The target is DNA gyrase subunit A from Microbacterium.

Target sequence: MTADRKNLLTRREIVAAYVAVLDRLDEFVQICATTQGGRDQVRAAVQDAFGLTEIPSEAVLTMQMHRLSPPERQKVRDELAALDAEIERNGY

Starting nanobody, numbered sequentially along the chain: EVQLVESGGGLVQAGGSLGLSCSASGLSNDDFLMGWYRQAPGKQREFVARIGSGGSTDYADTVKGRFTISRDNAKNTVYLQMNSLKPEDTAVYYCSSLDFFLDEYWGQGTLVTVSS

Backbone model:
């Protein structure tokens, strides 16, 4: 897979995962706070609950906390829309 | 300013092994996703391997079972162990990172030549 295609699709997966978590934030926090075990167990629980692949599931655990604010949530949604448009333009 | 510096490239015989490393500096935070890409002469740059800050890995099908990516988060360094090398692996290998703001960074590249 070319670097451009790989990077664009990866960015889209991560941003989509951010949107999914931000839309169900209480559930995300509850999973993180109550899952027994370490980082890998929490990541796997989040992955399962949100239907994510491994890399996006790690990304949401490291998401910057300032992204919770309403203006930042809107920026994340706008970025997802822009990524979807770029993917369509490139035929990916 | 963010800088990625690759090292470890060189000439190796087919069937041999070579280890690459990439150090990241100038980051305000640890890199989220680090990886390796390669560009052979006359070809587009292609994905090789990547690793997340939590250790999740992803490999191109052409390198699975032969290449191993690892990272040291304390040093912001990523490693690529390349075993069972083939002439088709000859390329400039580029380190790449994606930070927590989803900004991308690229190294200058290191040449790997695999002779038959």
């Amino acid at each position: 897979m070319t670097a451009d295609r790989k990077n664009l699709l990866t960015r889209r997966e991560i941003v989509a995962a951010y949107v999914a978590v931000l839309d169900r934030l209480d559930e995300f926090v509850q999973i993180c706070a109550t899952t027994q075990g370490g980082r890998d167990q929490v990541r796997a629980a989040v992955q399962d609950a949100f239907g994510l692949t491994e890399i996006p599931s790690e990304a949401v655990l490291t998401m910057q906390m300032h992204r919770l604010s309403p203006p930042e949530r809107q920026k994340v949604r706008d970025e997802l829309a822009a990524l979807d448009a770029e993917i369509e333009r490139n035929g990916y | 300013e963010v800088q990625l510096v690759e090292s470890g490239g060189g000439l190796v015989q087919a069937g041999g092994s070579l280890g690459l490393s990439c150090s990241a500096s100038g980051l305000s935070n640890d890199d989220f996703l680090m990886g390796w890409y390669r560009q052979a002469p006359g070809k587009q740059r292609e994905f090789v391997a990547r690793i997340g800050s939590g250790g999740s890995t992803d490999y191109a099908d052409t390198v699975k079972g032969r290449f191993t990516i690892s990272r040291d988060n304390a040093k912001n360094t990523v490693y690529l162990q390349m075993n069972s090398l083939k002439p088709e692996d000859t390329a400039v290998y580029y380190c790449s990172s994606l930070d927590f703001f989803l900004d991308e960074y690229w190294g200058q590249g290191t040449l790997v030549t695999v002779s038959s």

Every structure and every effect on binding described here comes from computation, not from experiment.

Problem: Is F32Y+G54T+F101K predicted to bind better than, worse than or the same as the starting design?

Solution: About the same, so the starting design remains the current lead. The binder's Thr54 adds a hydrogen bond to target Glu58. However, Tyr32 gives up phenylalanine's contacts with target Ile14, Ile55, Glu58 and Ala59, and Lys101 lets go of target Gln64. Gains and losses may cancel.

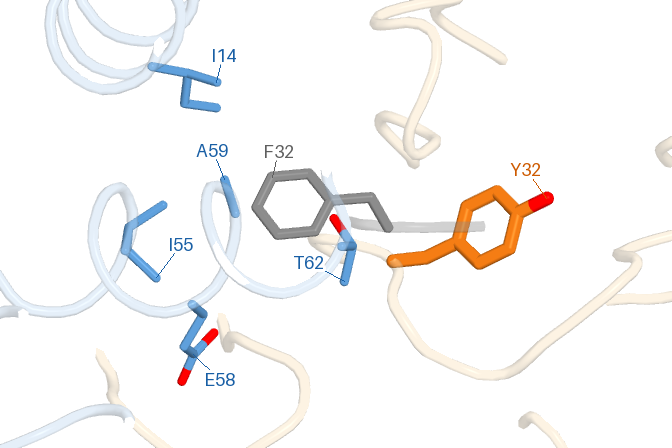
F32Y near Ile14, Ile55 and Ala59, with the old side chain gray, the new one orange and target residues blue. Only one of the repeated predictions is pictured each time, with dashes for its possible hydrogen bonds; only those that persist from model to model count as bonds in the text.

Problem: Would G54D strengthen the binder's grip?

Solution: No, the predicted grip weakens. The new aspartate forms a salt bridge with target Arg43, but brings a negative charge close to target Glu58. That repulsion probably explains why binder residues 54 to 56 lose their hydrogen bonds to the glutamate.

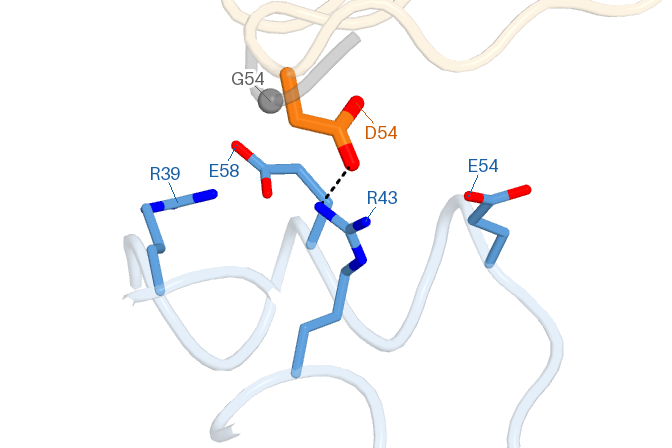
G54D with target Arg43, Glu54 and Glu58.

Problem: True or false: F32L would cost the nanobody some binding.

Solution: False; it gains predicted binding and becomes the current lead. Of phenylalanine's target partners, leucine keeps only Ala59, while the binder's Arg50 shifts its packing from target Thr10 to Lys6. A smaller hydrophobic side chain may fit more easily, though the contacts alone do not explain the gain.

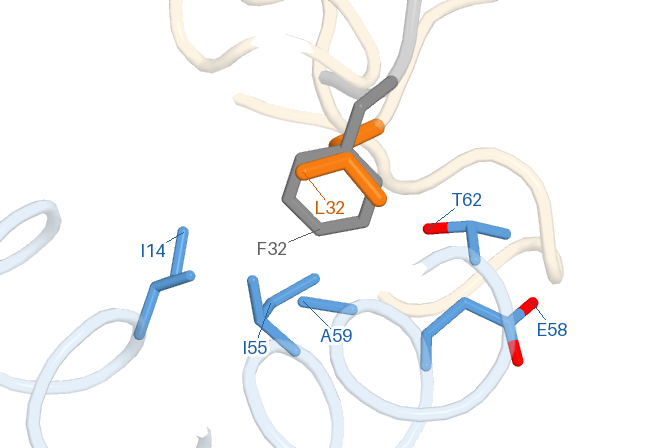
F32L with target Ile14, Ile55, Glu58 and Ala59.

Problem: What does D31I do to complex formation?

Solution: It is predicted to make little difference, and the current lead stays. Neither aspartate nor isoleucine holds on to the target from this CDR1 position, which may be why so different a side chain is tolerated.

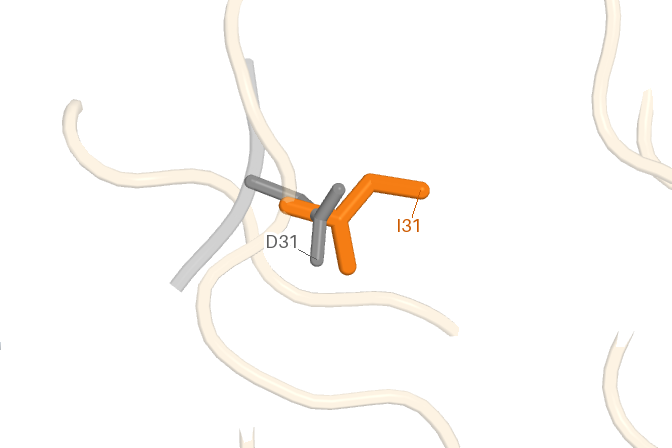
D31I, with no target residue close enough to draw.

Problem: Does G54D+D58Y bind more tightly than the current lead?

Solution: No, it is predicted to bind far less tightly. The mutations remove the binder's Asp58, which forms a salt bridge with target Lys6, and put an acid where Gly54 bonds to target Glu58. The variant cannot be placed reliably on the target, so its new contacts are unknown.

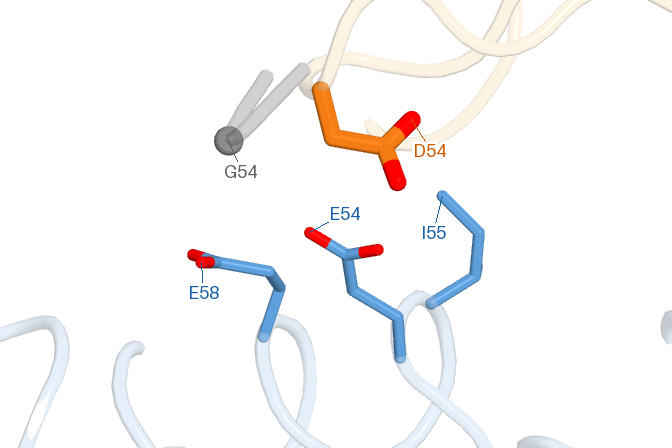
G54D with target Glu54, Ile55 and Glu58.

Problem: Is G54S+D58V expected to increase affinity?

Solution: No; a large decrease is expected, again without a trustworthy binding arrangement. Valine cannot replace the charge pairing with target Lys6. This step and the previous one suggest that the binder's Asp58 matters, although both also alter position 54.

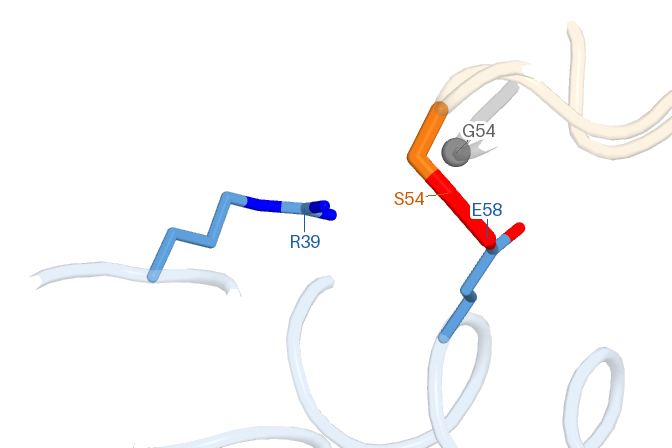
G54S with target Arg39 and Glu58.

Problem: Is L32H+S53M+F101N better, worse or the same for binding?

Solution: Far worse, by prediction. His32 loses leucine's contact with target Ala59, Met53 loses serine's hydrogen bond to target Glu58, and Asn101 only grazes target Gln64, where phenylalanine rests. All three binding loops give something up, so no single mutation takes the blame.

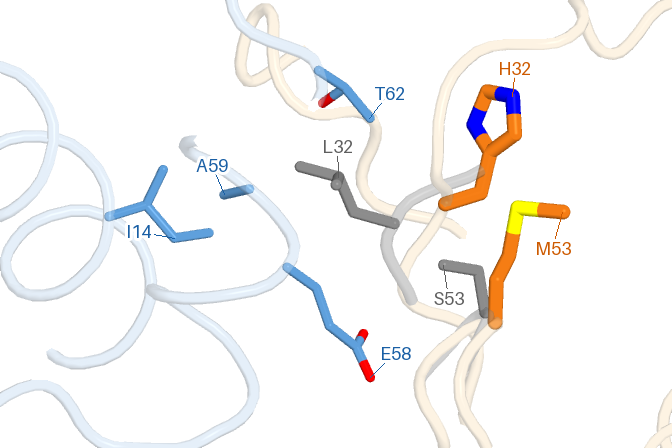
L32H+S53M with target Glu58, Ala59 and Thr62.

Problem: Would G52D+L102I strengthen the hold on the target?

Solution: No, the modelled hold is much weaker. The binder's Asp52 presses against target Ile55 and Glu58, bringing like charges together where glycine has no side chain. Ile102 keeps the backbone hydrogen bond to target Arg11 but trades target Ile14 for Val15. Either mutation could contribute.

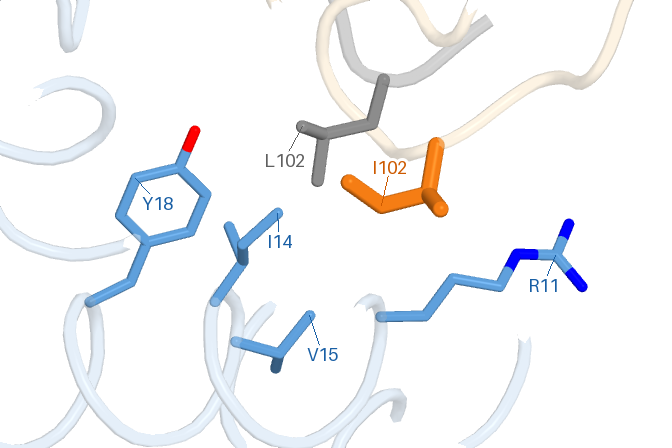
L102I with target Arg11, Ile14 and Val15.

Problem: True or false: G52S+G54A+F101Y would sacrifice some binding.

Solution: False; predicted binding improves, and all three mutations join the current lead. Ser52 adds a hydrogen bond to target Glu58, and Ala54 nestles against that glutamate while keeping its backbone bond. Tyr101 still leans on target Gln64, which gains a backbone hydrogen bond with the binder's Phe100. Small, neutral groups plausibly suit the glutamate, but their contribution is not isolated.

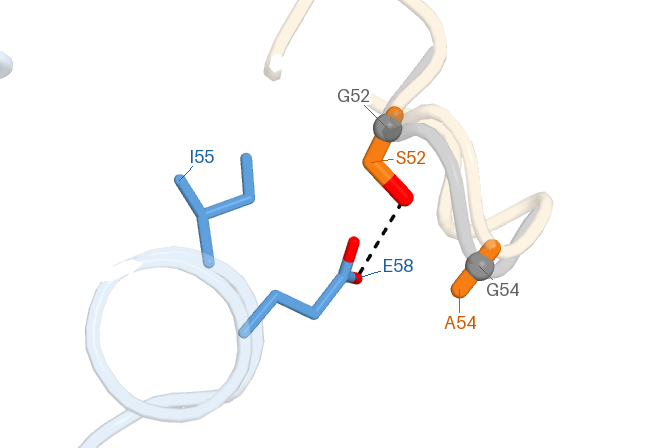
G52S+G54A with target Ile55 and Glu58.

Problem: How does R50Y+F100Y+L102Q affect complex formation?

Solution: The complex is predicted to be strongly disfavored. Tyr50 lacks arginine's hydrogen bond to target Thr10, and Tyr100 loses the backbone bond to target Gln64. Polar Gln102 merely brushes target Ile14 and Tyr18, where leucine makes hydrophobic contact, and its backbone bond to target Arg11 is gone.

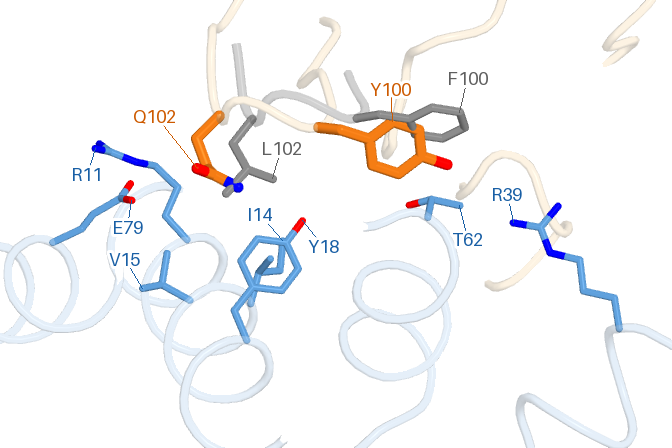
F100Y+L102Q with target Arg11, Ile14, Tyr18 and Thr62.

Problem: Does S56F+E104S bind more tightly than the current lead?

Solution: Yes, tighter binding is predicted, and both mutations carry forward. Phe56 exchanges serine's hydrogen bond to target Glu54 for packing against target Arg43 and Glu54, whose carbon stems can support a ring despite their charged tips. Ser104 drops glutamate's hydrogen bond to target Asn7. The new packing is a plausible source of the gain, though neither mutation is tested alone.

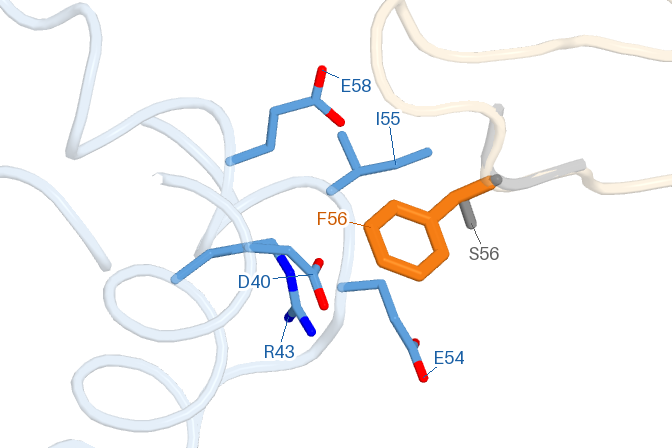
S56F with target Arg43 and Glu54.

Problem: Is L32Y expected to raise affinity?

Solution: No; a decrease is expected. In the current lead, Leu32 sits against target Glu58 and Ala59, whereas tyrosine finds no lasting partner, as in the first step. The binder's Phe100 also loses its backbone bond to target Gln64, and Leu102 leaves target Tyr18. The larger ring seems to fit less well than leucine.

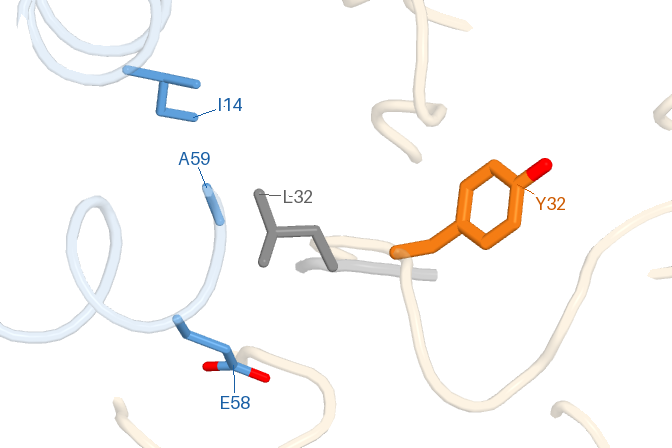
L32Y with target Ile14, Glu58 and Ala59.

Problem: Is S53H+F56K+Y101L better than, worse than or level with the current lead?

Solution: Predicted binding is far worse. Lys56 makes a salt bridge with target Glu54 but loses the ring's contact with target Arg43. His53 gives up the backbone bond to target Glu58, and Leu101 scarcely reaches target Gln64. The added charge pair apparently cannot cover these losses.

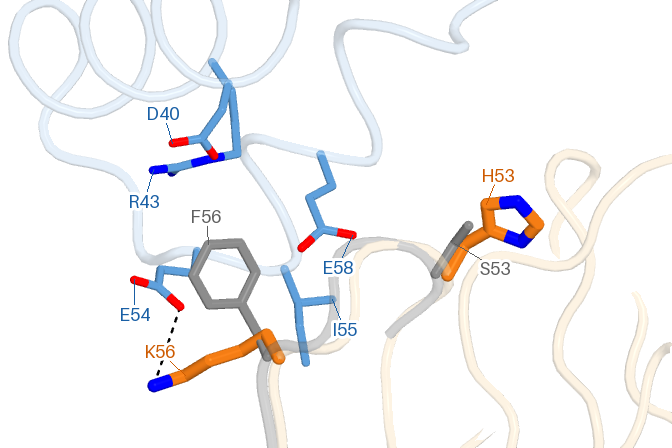
S53H+F56K with target Arg43, Glu54 and Glu58.

Problem: Would L98V+L102I tighten the grip?

Solution: No, the computed grip weakens. Val98 loses a faint contact with target Ile14, while Ile102 keeps leucine's target partners, Arg11, Ile14 and Tyr18. These nearly unchanged contacts do not explain the decline.

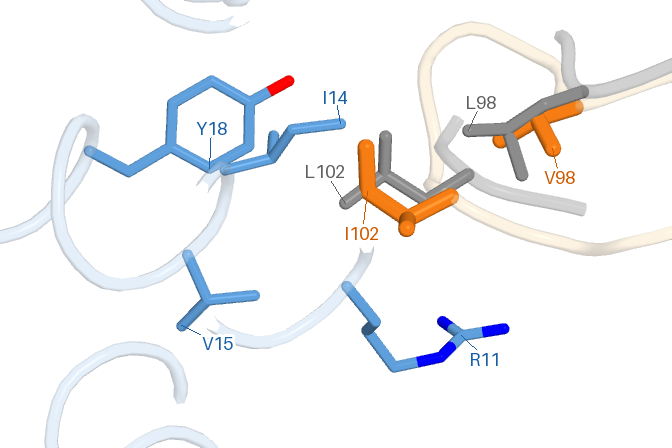
L98V+L102I with target Arg11, Ile14 and Tyr18.

Problem: True or false: F56L+F100N+L102Y would cost some binding.

Solution: True, and the predicted loss is large. Leu56 keeps phenylalanine's partners and adds target Ile55. Asn100 and Tyr102 both bond to target Arg67, but the former leaves target Thr62 and Gln64, and the latter leaves target Arg11. The new hydrogen bonds seem a poor substitute for CDR3's original footing.

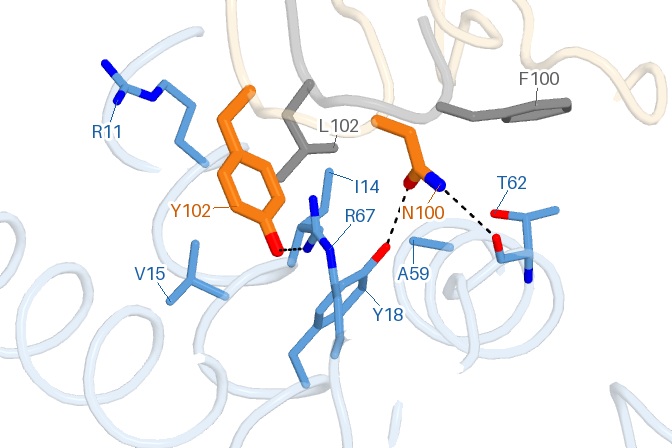
F100N+L102Y with target Arg11, Tyr18, Thr62 and Arg67.

Problem: What is the effect of L102V on complex formation?

Solution: Complex formation is predicted to be disfavored. Valine retains target Arg11 and Ile14 but touches Val15 instead of Tyr18, and the binder's Phe100 switches its backbone bond from target Gln64 to Tyr18. This lone mutation suggests that leucine's shape matters here, beyond simply being hydrophobic.

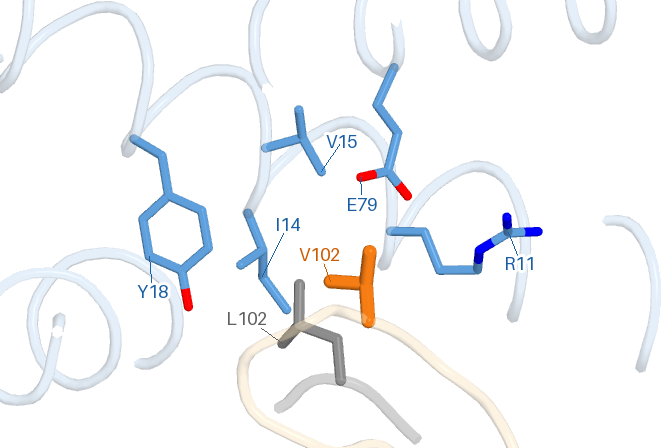
L102V with target Arg11, Ile14, Val15 and Tyr18.

Problem: Does F56S+L98M+Y101S bind more tightly than the current lead?

Solution: No, less tightly in the prediction. Ser56 regains its hydrogen bond to target Glu54 but loses target Arg43, and Ser101 falls away from target Gln64. Met98, like leucine, hardly meets target Ile14. Removing the aromatic rings is the likeliest cause.

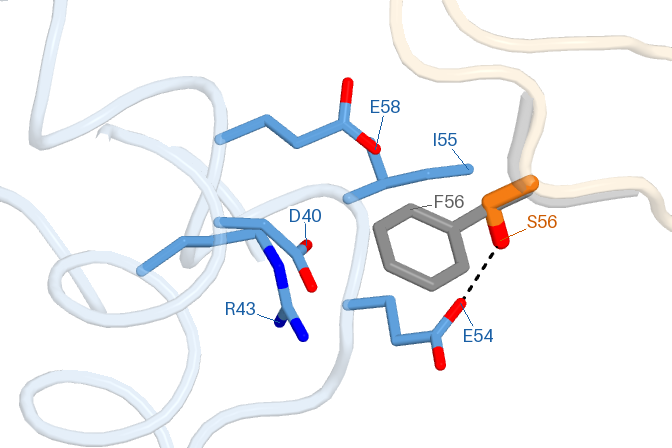
F56S with target Arg43 and Glu54.

The best design overall carries F32L+G52S+G54A+S56F+F101Y+E104S. It is predicted to bind far better than the starting nanobody, and its interface is modelled with confidence.

Final sequence: EVQLVESGGGLVQAGGSLGLSCSASGLSNDDLLMGWYRQAPGKQREFVARISSAGFTDYADTVKGRFTISRDNAKNTVYLQMNSLKPEDTAVYYCSSLDFYLDSYWGQGTLVTVSS

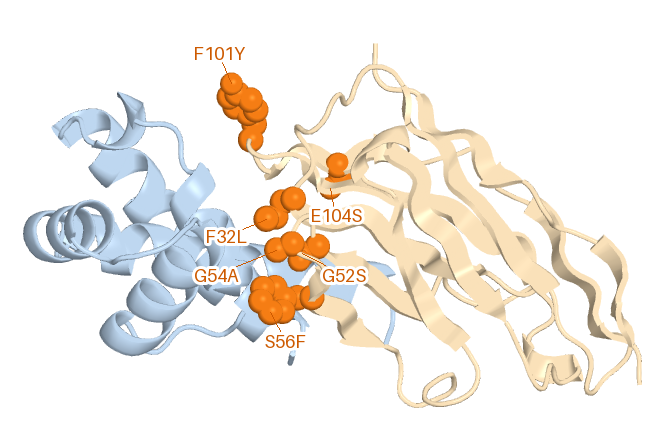
The whole final complex, with the target pale blue, the binder pale orange and side chains that differ from the start as orange spheres.

The predictions favor a binder that surrounds target Glu58 with small, neutral CDR2 residues: Ser52, Ser53 and Ala54 supply side-chain or backbone hydrogen bonds. Nearby, they favor an aromatic Phe56 against target Arg43 and Glu54, with the binder's Asp58 kept for target Lys6 and Arg50 for target Thr10. Framework residues Tyr37, Gln44, Arg45 and Phe47 contact the target's N-terminal stretch, though no step tests them.

In the other loops, the preference is for hydrophobic side chains of a particular shape. That means leucine at binder position 32, beside target Ala59, and leucine at 102, against target Arg11, Ile14 and Tyr18. The rings of the binder's Phe100 and Tyr101 cover target Thr62 and Gln64.

The predictions argue against acids next to target Glu58, tyrosine in place of the binder's Leu32, and swapping out its Leu102. Removing the binder's Asp58 or its interface rings also looks risky, although that evidence comes from combined mutations. A new salt bridge or hydrogen bond is no assurance of better predicted binding when existing contacts are lost along the way.